User: How can an antibody grip a surface that mixes exposed strand backbone, hydrophobic side chains and charges of both signs? The target is a DUF6894 family protein from an unclassified Rhizobium, possibly just one domain of it.

Target sequence: MSFRESHKRLMPFTFHGTADRQPSFRPLMEDKMLFYFNVRSDESFDADDEGIDLPSLEAARREATKSAREMVAELILYDQRIDGMRFEITDEKGNVLSTVPFRDVIKFD

Starting Fv: VH: DVQLQESGPSLVKPSQTLSLTCSVTGDSVTSDSWSWIRKFPGNRLEYMGFVLAGGGTDYNPSLKSRISITRDTSKNQYYLDLNSVTTEDTATYYCANVGLEYWGQGTLVTVSA VL: DIVLTQSPATLSVTPGNSVSLSCRASQSVDKVLHWYQQKSHESPRLLIKYATTLESGIPSRFSGSGSGTDFTLSINSVETEDFGMYFCQQSDEFPYTFGGGTKLEIK

A model of the two together, with the target as the first chain:
């Protein structure tokens, strides 16, 4: 399961309709930044070719954390390993701006 | 080779806006994402914010709404504006790429009455 | 904000000896921790990125280790050009932060 697949599952809960147009209502400002959500593991790298416009790096980390939790839950259900999986949140030039290790989204005692 | 050079005033009065320019040579300002960093007296470094290659910006919350980072692609430059300065904004200011691999030489800005 | 605590604040060493500099993070930054050197009147220079990766052009006497919250920069056989300030920096979570620095000086 990729970031795109996980993110799509979250997006339908915020809006119920055909998806060719997103709501553009922003009462204050329209600062949008394009972030890419790559998945890196010990053995593989799954690049995000599309990116998502979000208002800040903090918002990008929140989206990556939500997606990582969903992906970890699926890995657990299918008895799969995490194997050092993490999101690398990048700009369009591939600069890594932040990371979200999948292990870090799991709460233990 | 990419080179960065800061320019601007060395002395700014309290309540004024500190405005600095970073000139980029050896690459286009749109080929990377760029940042401003400052070093206070006493060797404390602060990452101030960045402008992405696509033009989006994000700023350190400690600077709240006082900071603005902008670009001029025709001049191959990017800028720092820091509003309403106080003596606590006295520091050496550096421009760098977002990953801090390339740094300018730094410029000391003193805020004094 | 993630606080990076460097120790010791000052480290006096005779050239030829080896030293280790510590950086501790207030929360895990995984391996997203970088080391910089800054000599007087110069800008910072990247030495090590992602805790362990030596930057091109940096002498092999420099090495880094650690992950999570505890990180170490090691310098084997310190040379006179190594004296100056050393900073750790995390880019795991914005705002990115620096440690307070360790001054490496001649004994």
């Amino acid at each position: 399961m990729s970031f795109r697949e996980s993110h799509k599952r979250l997006m339908p809960f915020t809006f119920h309709g055909t998806a060719d147009r997103q709501p553009s209502f922003r009462p204050l400002m329209e600062d949008k930044m394009l972030f890419y959500f790559n998945v890196r593991s010990d053995e593989s790298f799954d690049a995000d070719d599309e990116g998502i416009d979000l208002p800040s790096l903090e918002a990008a980390r929140r989206e990556a954390t939500k997606s990582a939790r969903e992906m970890v839950a699926e890995l657990i259900l299918y008895d799969q390993r995490i194997d050092g999986m993490r999101f690398e949140i990048t700009d369009e030039k591939g600069n890594v701006l932040s990371t979200v290790p999948f292990r870090d989204v799991i709460k233990f005692d | 080779d990419v080179q960065l050079q800061e320019s601007g005033p060395s002395l700014v009065k309290p309540s004024q806006t500190l405005s600095l320019t970073c000139s980029v040579t050896g690459d286009s300002v749109t080929s990377d994402s760029w940042s401003w960093i400052r070093k206070f007296p006493g060797n404390r470094l602060e990452y101030m914010g960045f402008v992405l290659a696509g033009g989006g910006t994000d700023y350190n919350p400690s600077l709240k709404s006082r900071i603005s980072i902008t670009r001029d692609t025709s001049k191959n430059q990017y800028y720092l504006d820091l509003n309403s300065v106080t003596t606590e904004d006295t520091a050496t200011y550096y421009c760098a790429n977002v990953g801090l691999e390339y740094w300018g030489q730094g410029t000391l800005v003193t805020v004094s009455a | 904000d993630i606080v990076l605590t460097q120790s010791p604040a000052t480290l006096s060493v005779t050239p030829g000896n080896s030293v280790s500099l510590s950086c501790r993070a207030s929360q895990s930054v995984d391996k997203v921790l970088h080391w910089y050197q800054q000599k007087s009147h110069e800008s910072p220079r990247l030495l090590i990125k992602y805790a362990t990766t030596l930057e091109s052009g940096i002498p092999s006497r420099f090495s880094g280790s650690g992950s999570g919250t505890d990180f170490t920069l090691s310098i084997n056989s310190v040379e006179t050009e190594d004296f100056g300030m050393y900073f750790c920096q995390q880019s795991d979570e914005f705002p990115y932060t620096f440690g307070g620095g360790t001054k490496l000086e001649i004994k």

Advisor: It has to cover the nonpolar patches while finding partners for the polar groups it buries. All structures and binding effects here are computed, and none has been checked by experiment. Numbering runs sequentially along each chain, with HC and LC marking the antibody's heavy and light chains.

Initially, HC Phe50 and Leu52 cover target Met33, LC Phe94 rests against target Leu57, and LC Tyr96 meets target Leu97. Polar contacts reach target Arg61, Asp91, Asn95 and Thr99.

User: What happens with HC D58S and V98I?

Advisor: The pair is predicted to improve binding and becomes the parent sequence. HC Ser58 gives up the aspartate's hydrogen bond to the target's Leu57 backbone, while HC Ile98 packs against target Asn95 and Leu97 as valine did. Less charge beside a hydrophobic patch, or fuller packing from the extra carbon, could explain it.

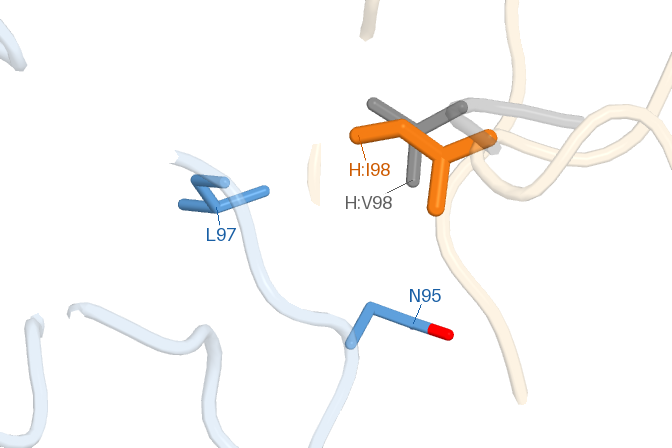
HC V98I beside target Asn95 and Leu97, with the old side chain gray, the new one orange and target residues blue. Dashes in these pictures mark polar contacts in a single prediction; the text goes by what most predictions agree on, which may be fewer bonds.

User: And HC S31P and L52D with LC S91R?

Advisor: That is a large predicted loss, with no reliable binding pose. HC Leu52 lay against target Met33, Asp91 and Leu97, so aspartate would put charge near both hydrophobic side chains and another acid. The two serines made only glancing contact, but their replacements may also contribute.

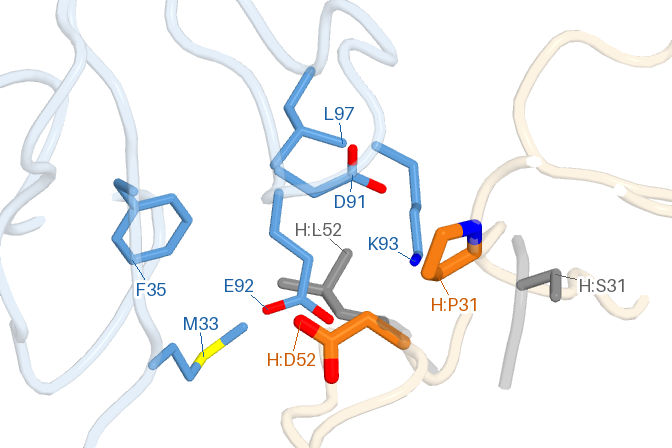
HC L52D and S31P overlaid on the parent's pose, near target Met33, Asp91, Lys93 and Leu97.

User: What about HC S33T and L52G with LC Y96R?

Advisor: Predicted affinity rises, making this the parent sequence. The pose shifts, and HC Thr33 packs on target Met33 where serine hydrogen-bonded to target Asp91. HC Gly52 and LC Arg96 surrender most of their predecessors' contacts, while HC Ser31 and Asp32 engage target Lys93. Removing the leucine may let the loop settle differently, though no mutation is isolated.

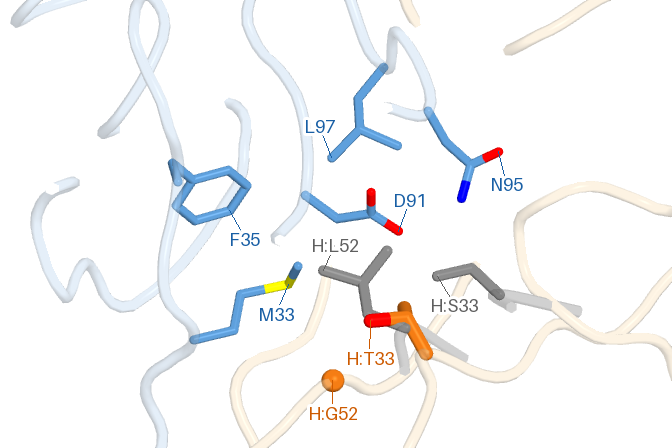
HC L52G and S33T with target Met33, Phe35, Asp91, Asn95 and Leu97.

User: How do HC T33V and LC E93Y fare?

Advisor: The mutant underperforms in silico. HC Val33 keeps the packing on target Met33, and LC Tyr93 only grazes target Ser98, Pro101 and Asp104. The contacts offer no clear explanation.

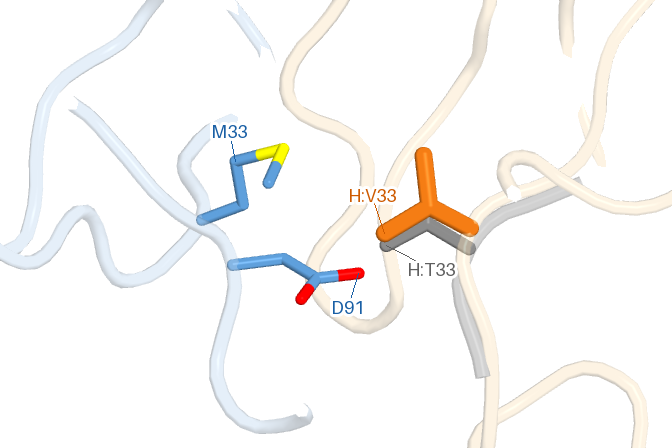
HC T33V beside target Met33 and Asp91.

User: Suppose we combine HC I98L with LC D30S and S91M.

Advisor: Predicted affinity falls sharply, and no convincing complex emerges. LC Asp30 formed a salt bridge with target Arg86 that serine cannot reproduce. HC Leu98 also changes the branching against target Asn95 and Leu97, and LC Met91 adds bulk near the target's strand.

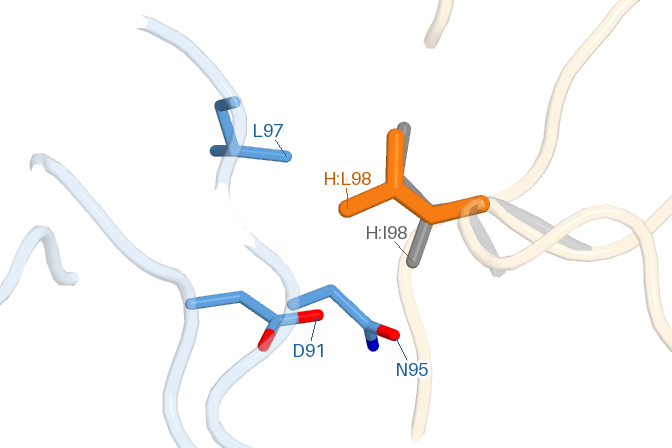
HC I98L superimposed on the parent's pose, with target Asp91, Asn95 and Leu97.

User: What do HC F50M and G99N with LC D92T do?

Advisor: They are predicted to impair binding severely. HC Met50 retains target Met33 but loses the ring's contact with target Leu57. LC Thr92 keeps backbone bonding to target Thr99 but loses the side-chain bond and packing there. HC Asn99 gains a hydrogen bond to target Asn95, apparently too little to offset these losses and several broken HC backbone bonds.

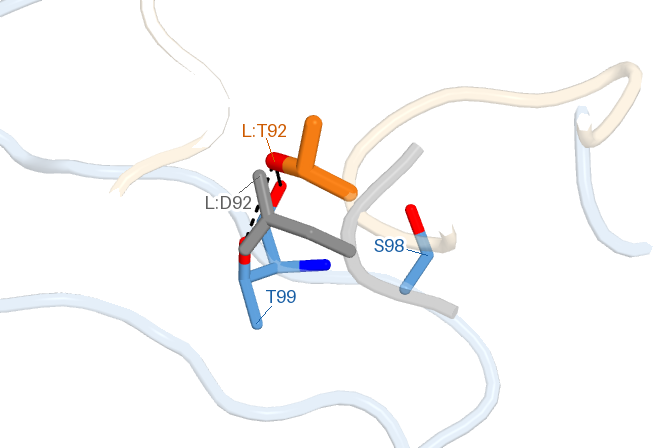
LC D92T next to target Ser98 and Thr99.

User: Consider HC T33D and G55L with LC R96Y.

Advisor: This is a far poorer predicted binder, with no dependable pose. HC Asp33 would place a charge where threonine packed on target Met33, and HC Leu55 may crowd a loop that passed close to target Asp31 and Lys32. The effect of restoring LC Tyr96, previously only a light contact as arginine, cannot be separated out.

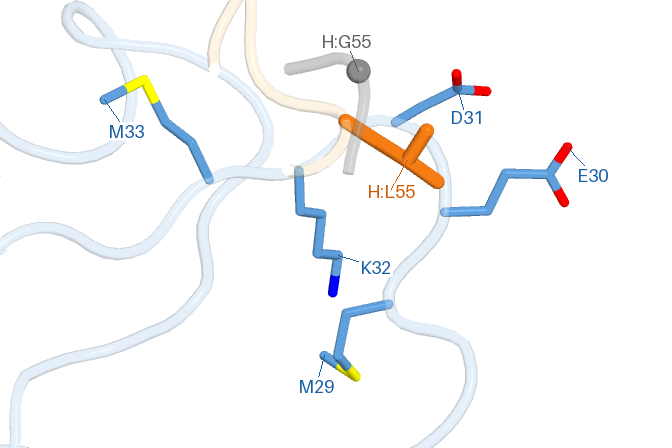
HC G55L laid onto the parent's pose, beside target Met29 through Met33.

User: And HC S58L with LC S91R?

Advisor: A large predicted loss results, and the placement is uncertain. In the current parent sequence, HC Ser58 hydrogen-bonds to the target's Leu57 backbone, which a leucine side chain cannot do. LC Arg91 has now featured twice without a credible pose, suggesting limited room near target Val96.

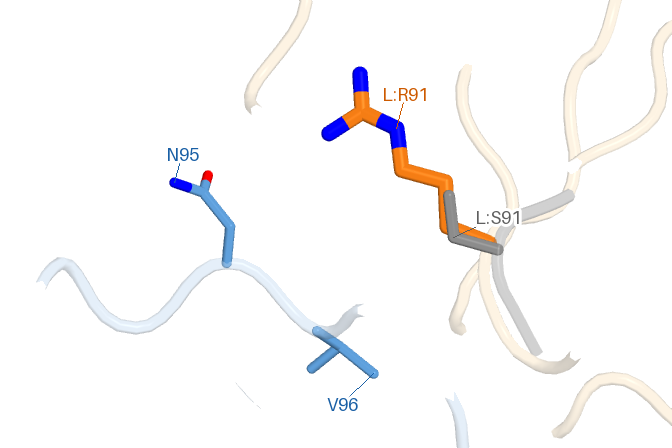
LC S91R overlaid on the parent's pose, near target Asn95 and Val96.

User: What comes of HC G54K and S58G?

Advisor: The mutant underperforms badly in silico. HC Lys54 forms a salt bridge with target Asp53 and packs on target Lys32, which also replaces Asp31 as its backbone partner. HC Gly58 loses the bond to target Leu57, although HC Thr57 picks one up. These contacts do not explain the drop; altered loop flexibility might.

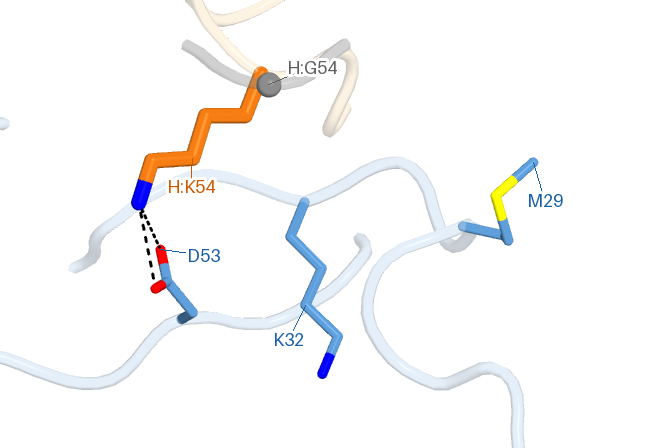
HC G54K among target Met29, Lys32 and Asp53.

User: How about HC T57H with LC S91P and E93S?

Advisor: Predicted affinity drops steeply. The mutated positions keep much the same contacts, including the HC 57 backbone bond to target Pro55. Elsewhere, HC Ser31, Thr33 and Gly54 lose their hold on target Lys93, Met33 and Asp31, respectively. The cost may be indirect, perhaps through proline reshaping the LC loop.

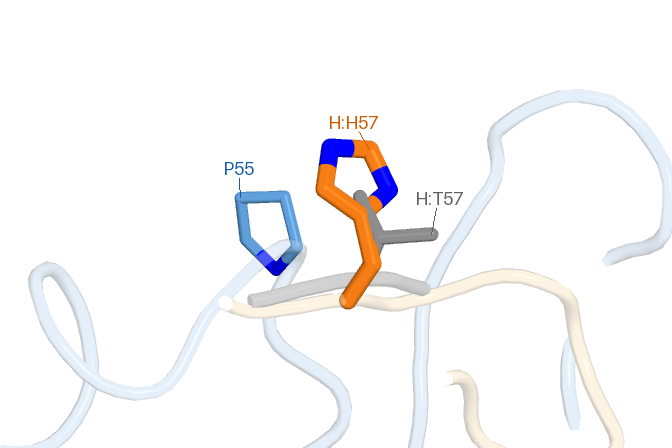
HC T57H beside target Pro55.

User: What if HC G99Y joins LC D92E and R96T?

Advisor: The combination is predicted to impair binding greatly and yields no trustworthy pose. LC Asp92 fitted closely against target Thr99, and the longer glutamate may overshoot. HC Tyr99 introduces a ring where glycine just brushed target Asn95, while LC Thr96 shortens the reach toward target Leu97.

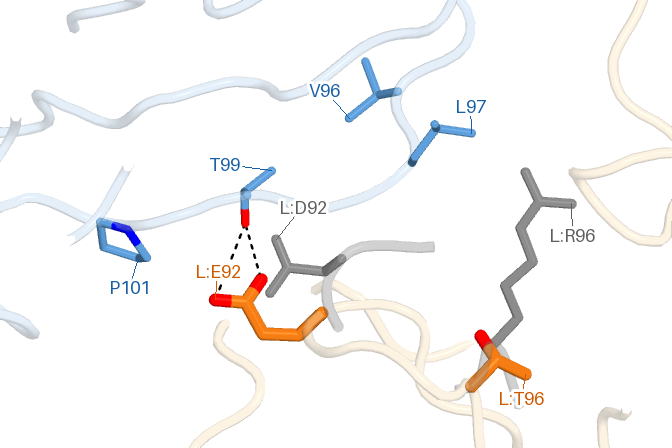
LC D92E and R96T with target Val96, Leu97, Thr99 and Pro101.

User: And HC T33H with LC Y50E and F94H?

Advisor: That makes a poorer predicted binder. HC His33 adds a hydrogen bond to target Glu92, but LC Glu50 loses tyrosine's packing and hydrogen bond at target Val96. LC His94 still meets target Leu57, though its more polar ring may suit leucine less well.

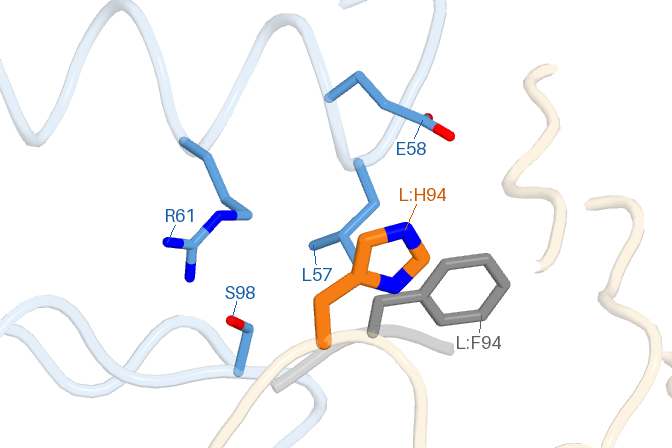
LC F94H with target Leu57, Glu58, Arg61 and Ser98.

User: What about HC F50L and G54L?

Advisor: The predicted loss is large, with no well-defined complex. HC Phe50 spanned target Met33 and Leu57, and leucine offers less surface. HC Gly54 bonded backbone to backbone with target Asp31, an approach that a bulky side chain might disturb.

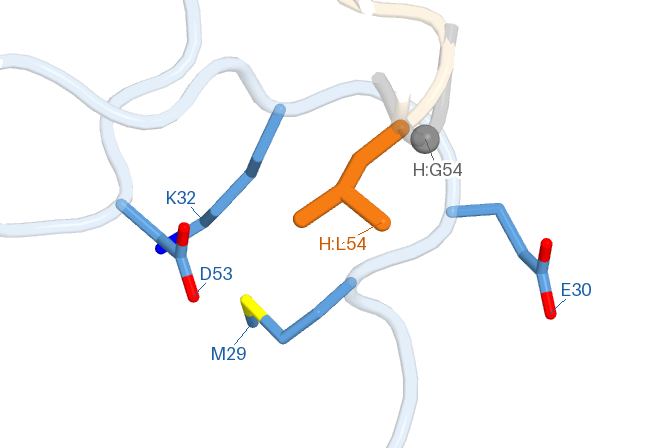
HC G54L placed on the parent's pose, near target Met29, Glu30, Lys32 and Asp53.

User: How does LC D92F, E93K and R96Y turn out?

Advisor: It outperforms in silico and becomes the parent sequence. In a shifted pose, LC Phe92 keeps backbone bonds to target Ser98 and Thr99, adds one to Arg61, and packs across Thr99 and Pro101. LC Tyr96 again packs on target Leu97 and hydrogen-bonds to its backbone, while HC Thr33 trades target Met33 for a bond to Asp91. LC Lys93 lies against target Arg61 despite their like charges. The added aromatic packing plausibly drives the gain, but the credit cannot be divided.

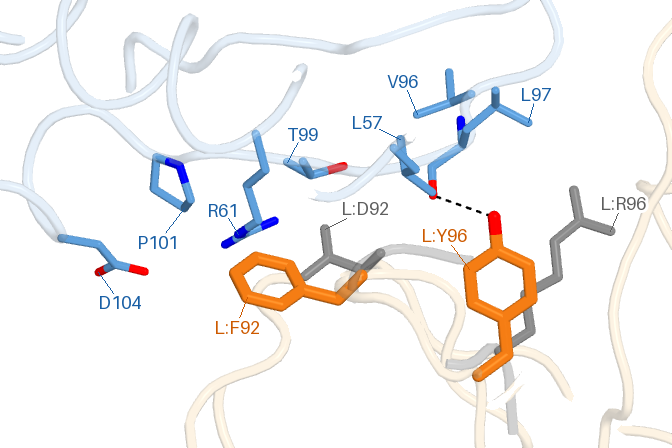
LC D92F and R96Y with target Arg61, Leu97, Thr99 and Pro101.

User: What follows from LC D30E, Y50S and F94I?

Advisor: Predicted affinity falls a long way. LC Glu30 gains a salt bridge to target Arg86, but LC Ser50 loses tyrosine's light contact with target Val96. LC Ile94 still packs on target Leu57, while LC Val32 leaves target Thr99 and LC Phe92 loses its bond to target Arg61. The new ion pair seems unable to compensate for a looser fit.

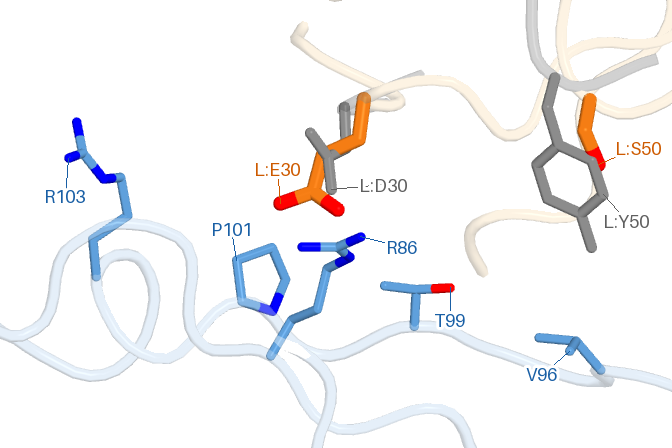
LC D30E and Y50S with target Arg86, Val96 and Pro101.

User: And HC S31N and G54Q with LC F92Q?

Advisor: This mutant is a much poorer predicted binder. HC Asn31 merely skims target Lys93, as serine did. HC Gln54 and LC Gln92 gain hydrogen bonds to target Glu92 and Thr99, respectively, but the packing on target Pro101 disappears, as does that of LC Val32 on Thr99. The nonpolar cover may be worth more than the added bonds.

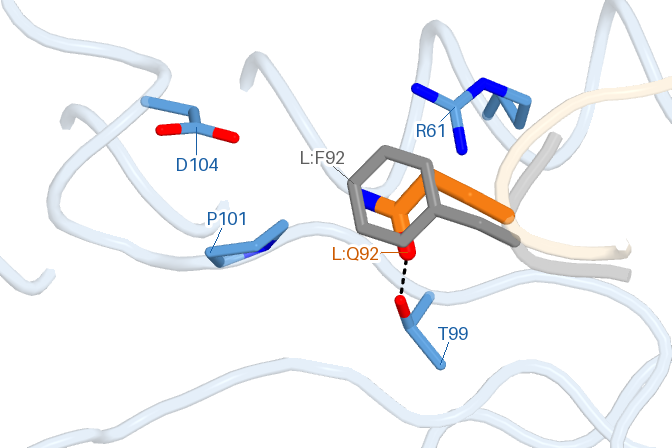
LC F92Q near target Arg61, Thr99, Pro101 and Asp104.

User: What happens with HC S58L and LC F92N?

Advisor: They bring a large predicted loss. The pose shifts, with HC Leu58 packing on target Met33 and Phe35 while HC Phe50 leaves target Leu57. LC Asn92 hydrogen-bonds to target Thr99 but loses the ring's packing there and on Pro101. HC Asp32 also loses its salt bridge to target Lys93. Either mutation could be responsible.

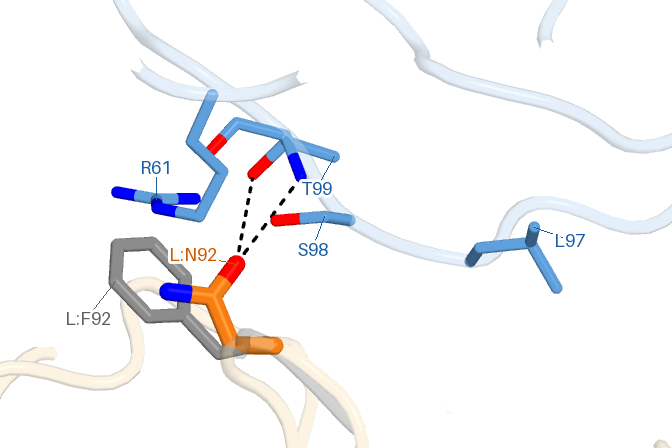
LC F92N with target Arg61, Leu97, Ser98 and Thr99, the parent laid onto the mutant's pose.

User: Which design comes out best overall?

Advisor: The one carrying HC S33T, L52G, D58S and V98I with LC D92F and E93K, and with LC Tyr96 restored. It is a far better predicted binder than the starting Fv, and its interface is modeled with confidence.

Final Fv: VH: DVQLQESGPSLVKPSQTLSLTCSVTGDSVTSDTWSWIRKFPGNRLEYMGFVGAGGGTSYNPSLKSRISITRDTSKNQYYLDLNSVTTEDTATYYCANIGLEYWGQGTLVTVSA VL: DIVLTQSPATLSVTPGNSVSLSCRASQSVDKVLHWYQQKSHESPRLLIKYATTLESGIPSRFSGSGSGTDFTLSINSVETEDFGMYFCQQSFKFPYTFGGGTKLEIK

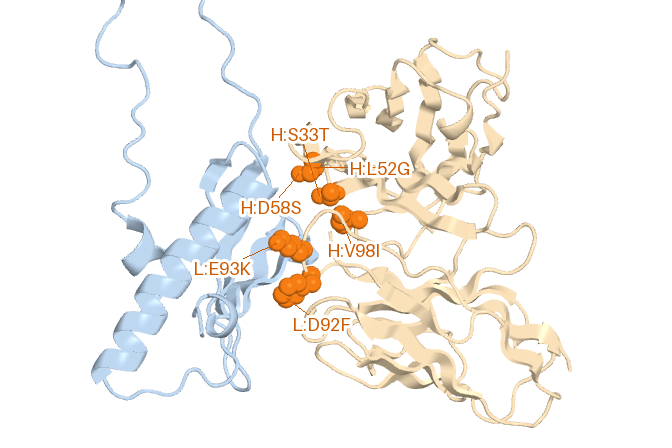
The whole final complex, with the target pale blue, the binder pale orange and side chains that differ from the start as orange spheres.

User: So what does this target want from a binder?

Advisor: The predictions favor hydrophobic cover anchored by hydrogen bonds along an exposed strand. Aromatic side chains carry much of it: HC Phe50 on target Met33 and Leu57, LC Phe94 on Leu57, LC Phe92 on Thr99 and Pro101, and LC Tyr96 on Leu97. HC Ile98 and LC Val32 add branched aliphatic packing on target Leu97 and Thr99, respectively.

The polar anchors are the LC 92 backbone, bonded to target Arg61, Ser98 and Thr99, and LC Tyr96, bonded to the target's Leu97 backbone. HC Thr33 supplies a small hydroxyl for target Asp91, and HC Asp32 an acid for target Lys93 and Asn95.

The predictions also favor small residues at HC 52, 54, 55 and 99 and serine at HC 58 and LC 91. They disfavor acids facing target Met33, and trading aromatic packing for an extra hydrogen bond or salt bridge. Because every mutant combines changes, each of these preferences remains an inference.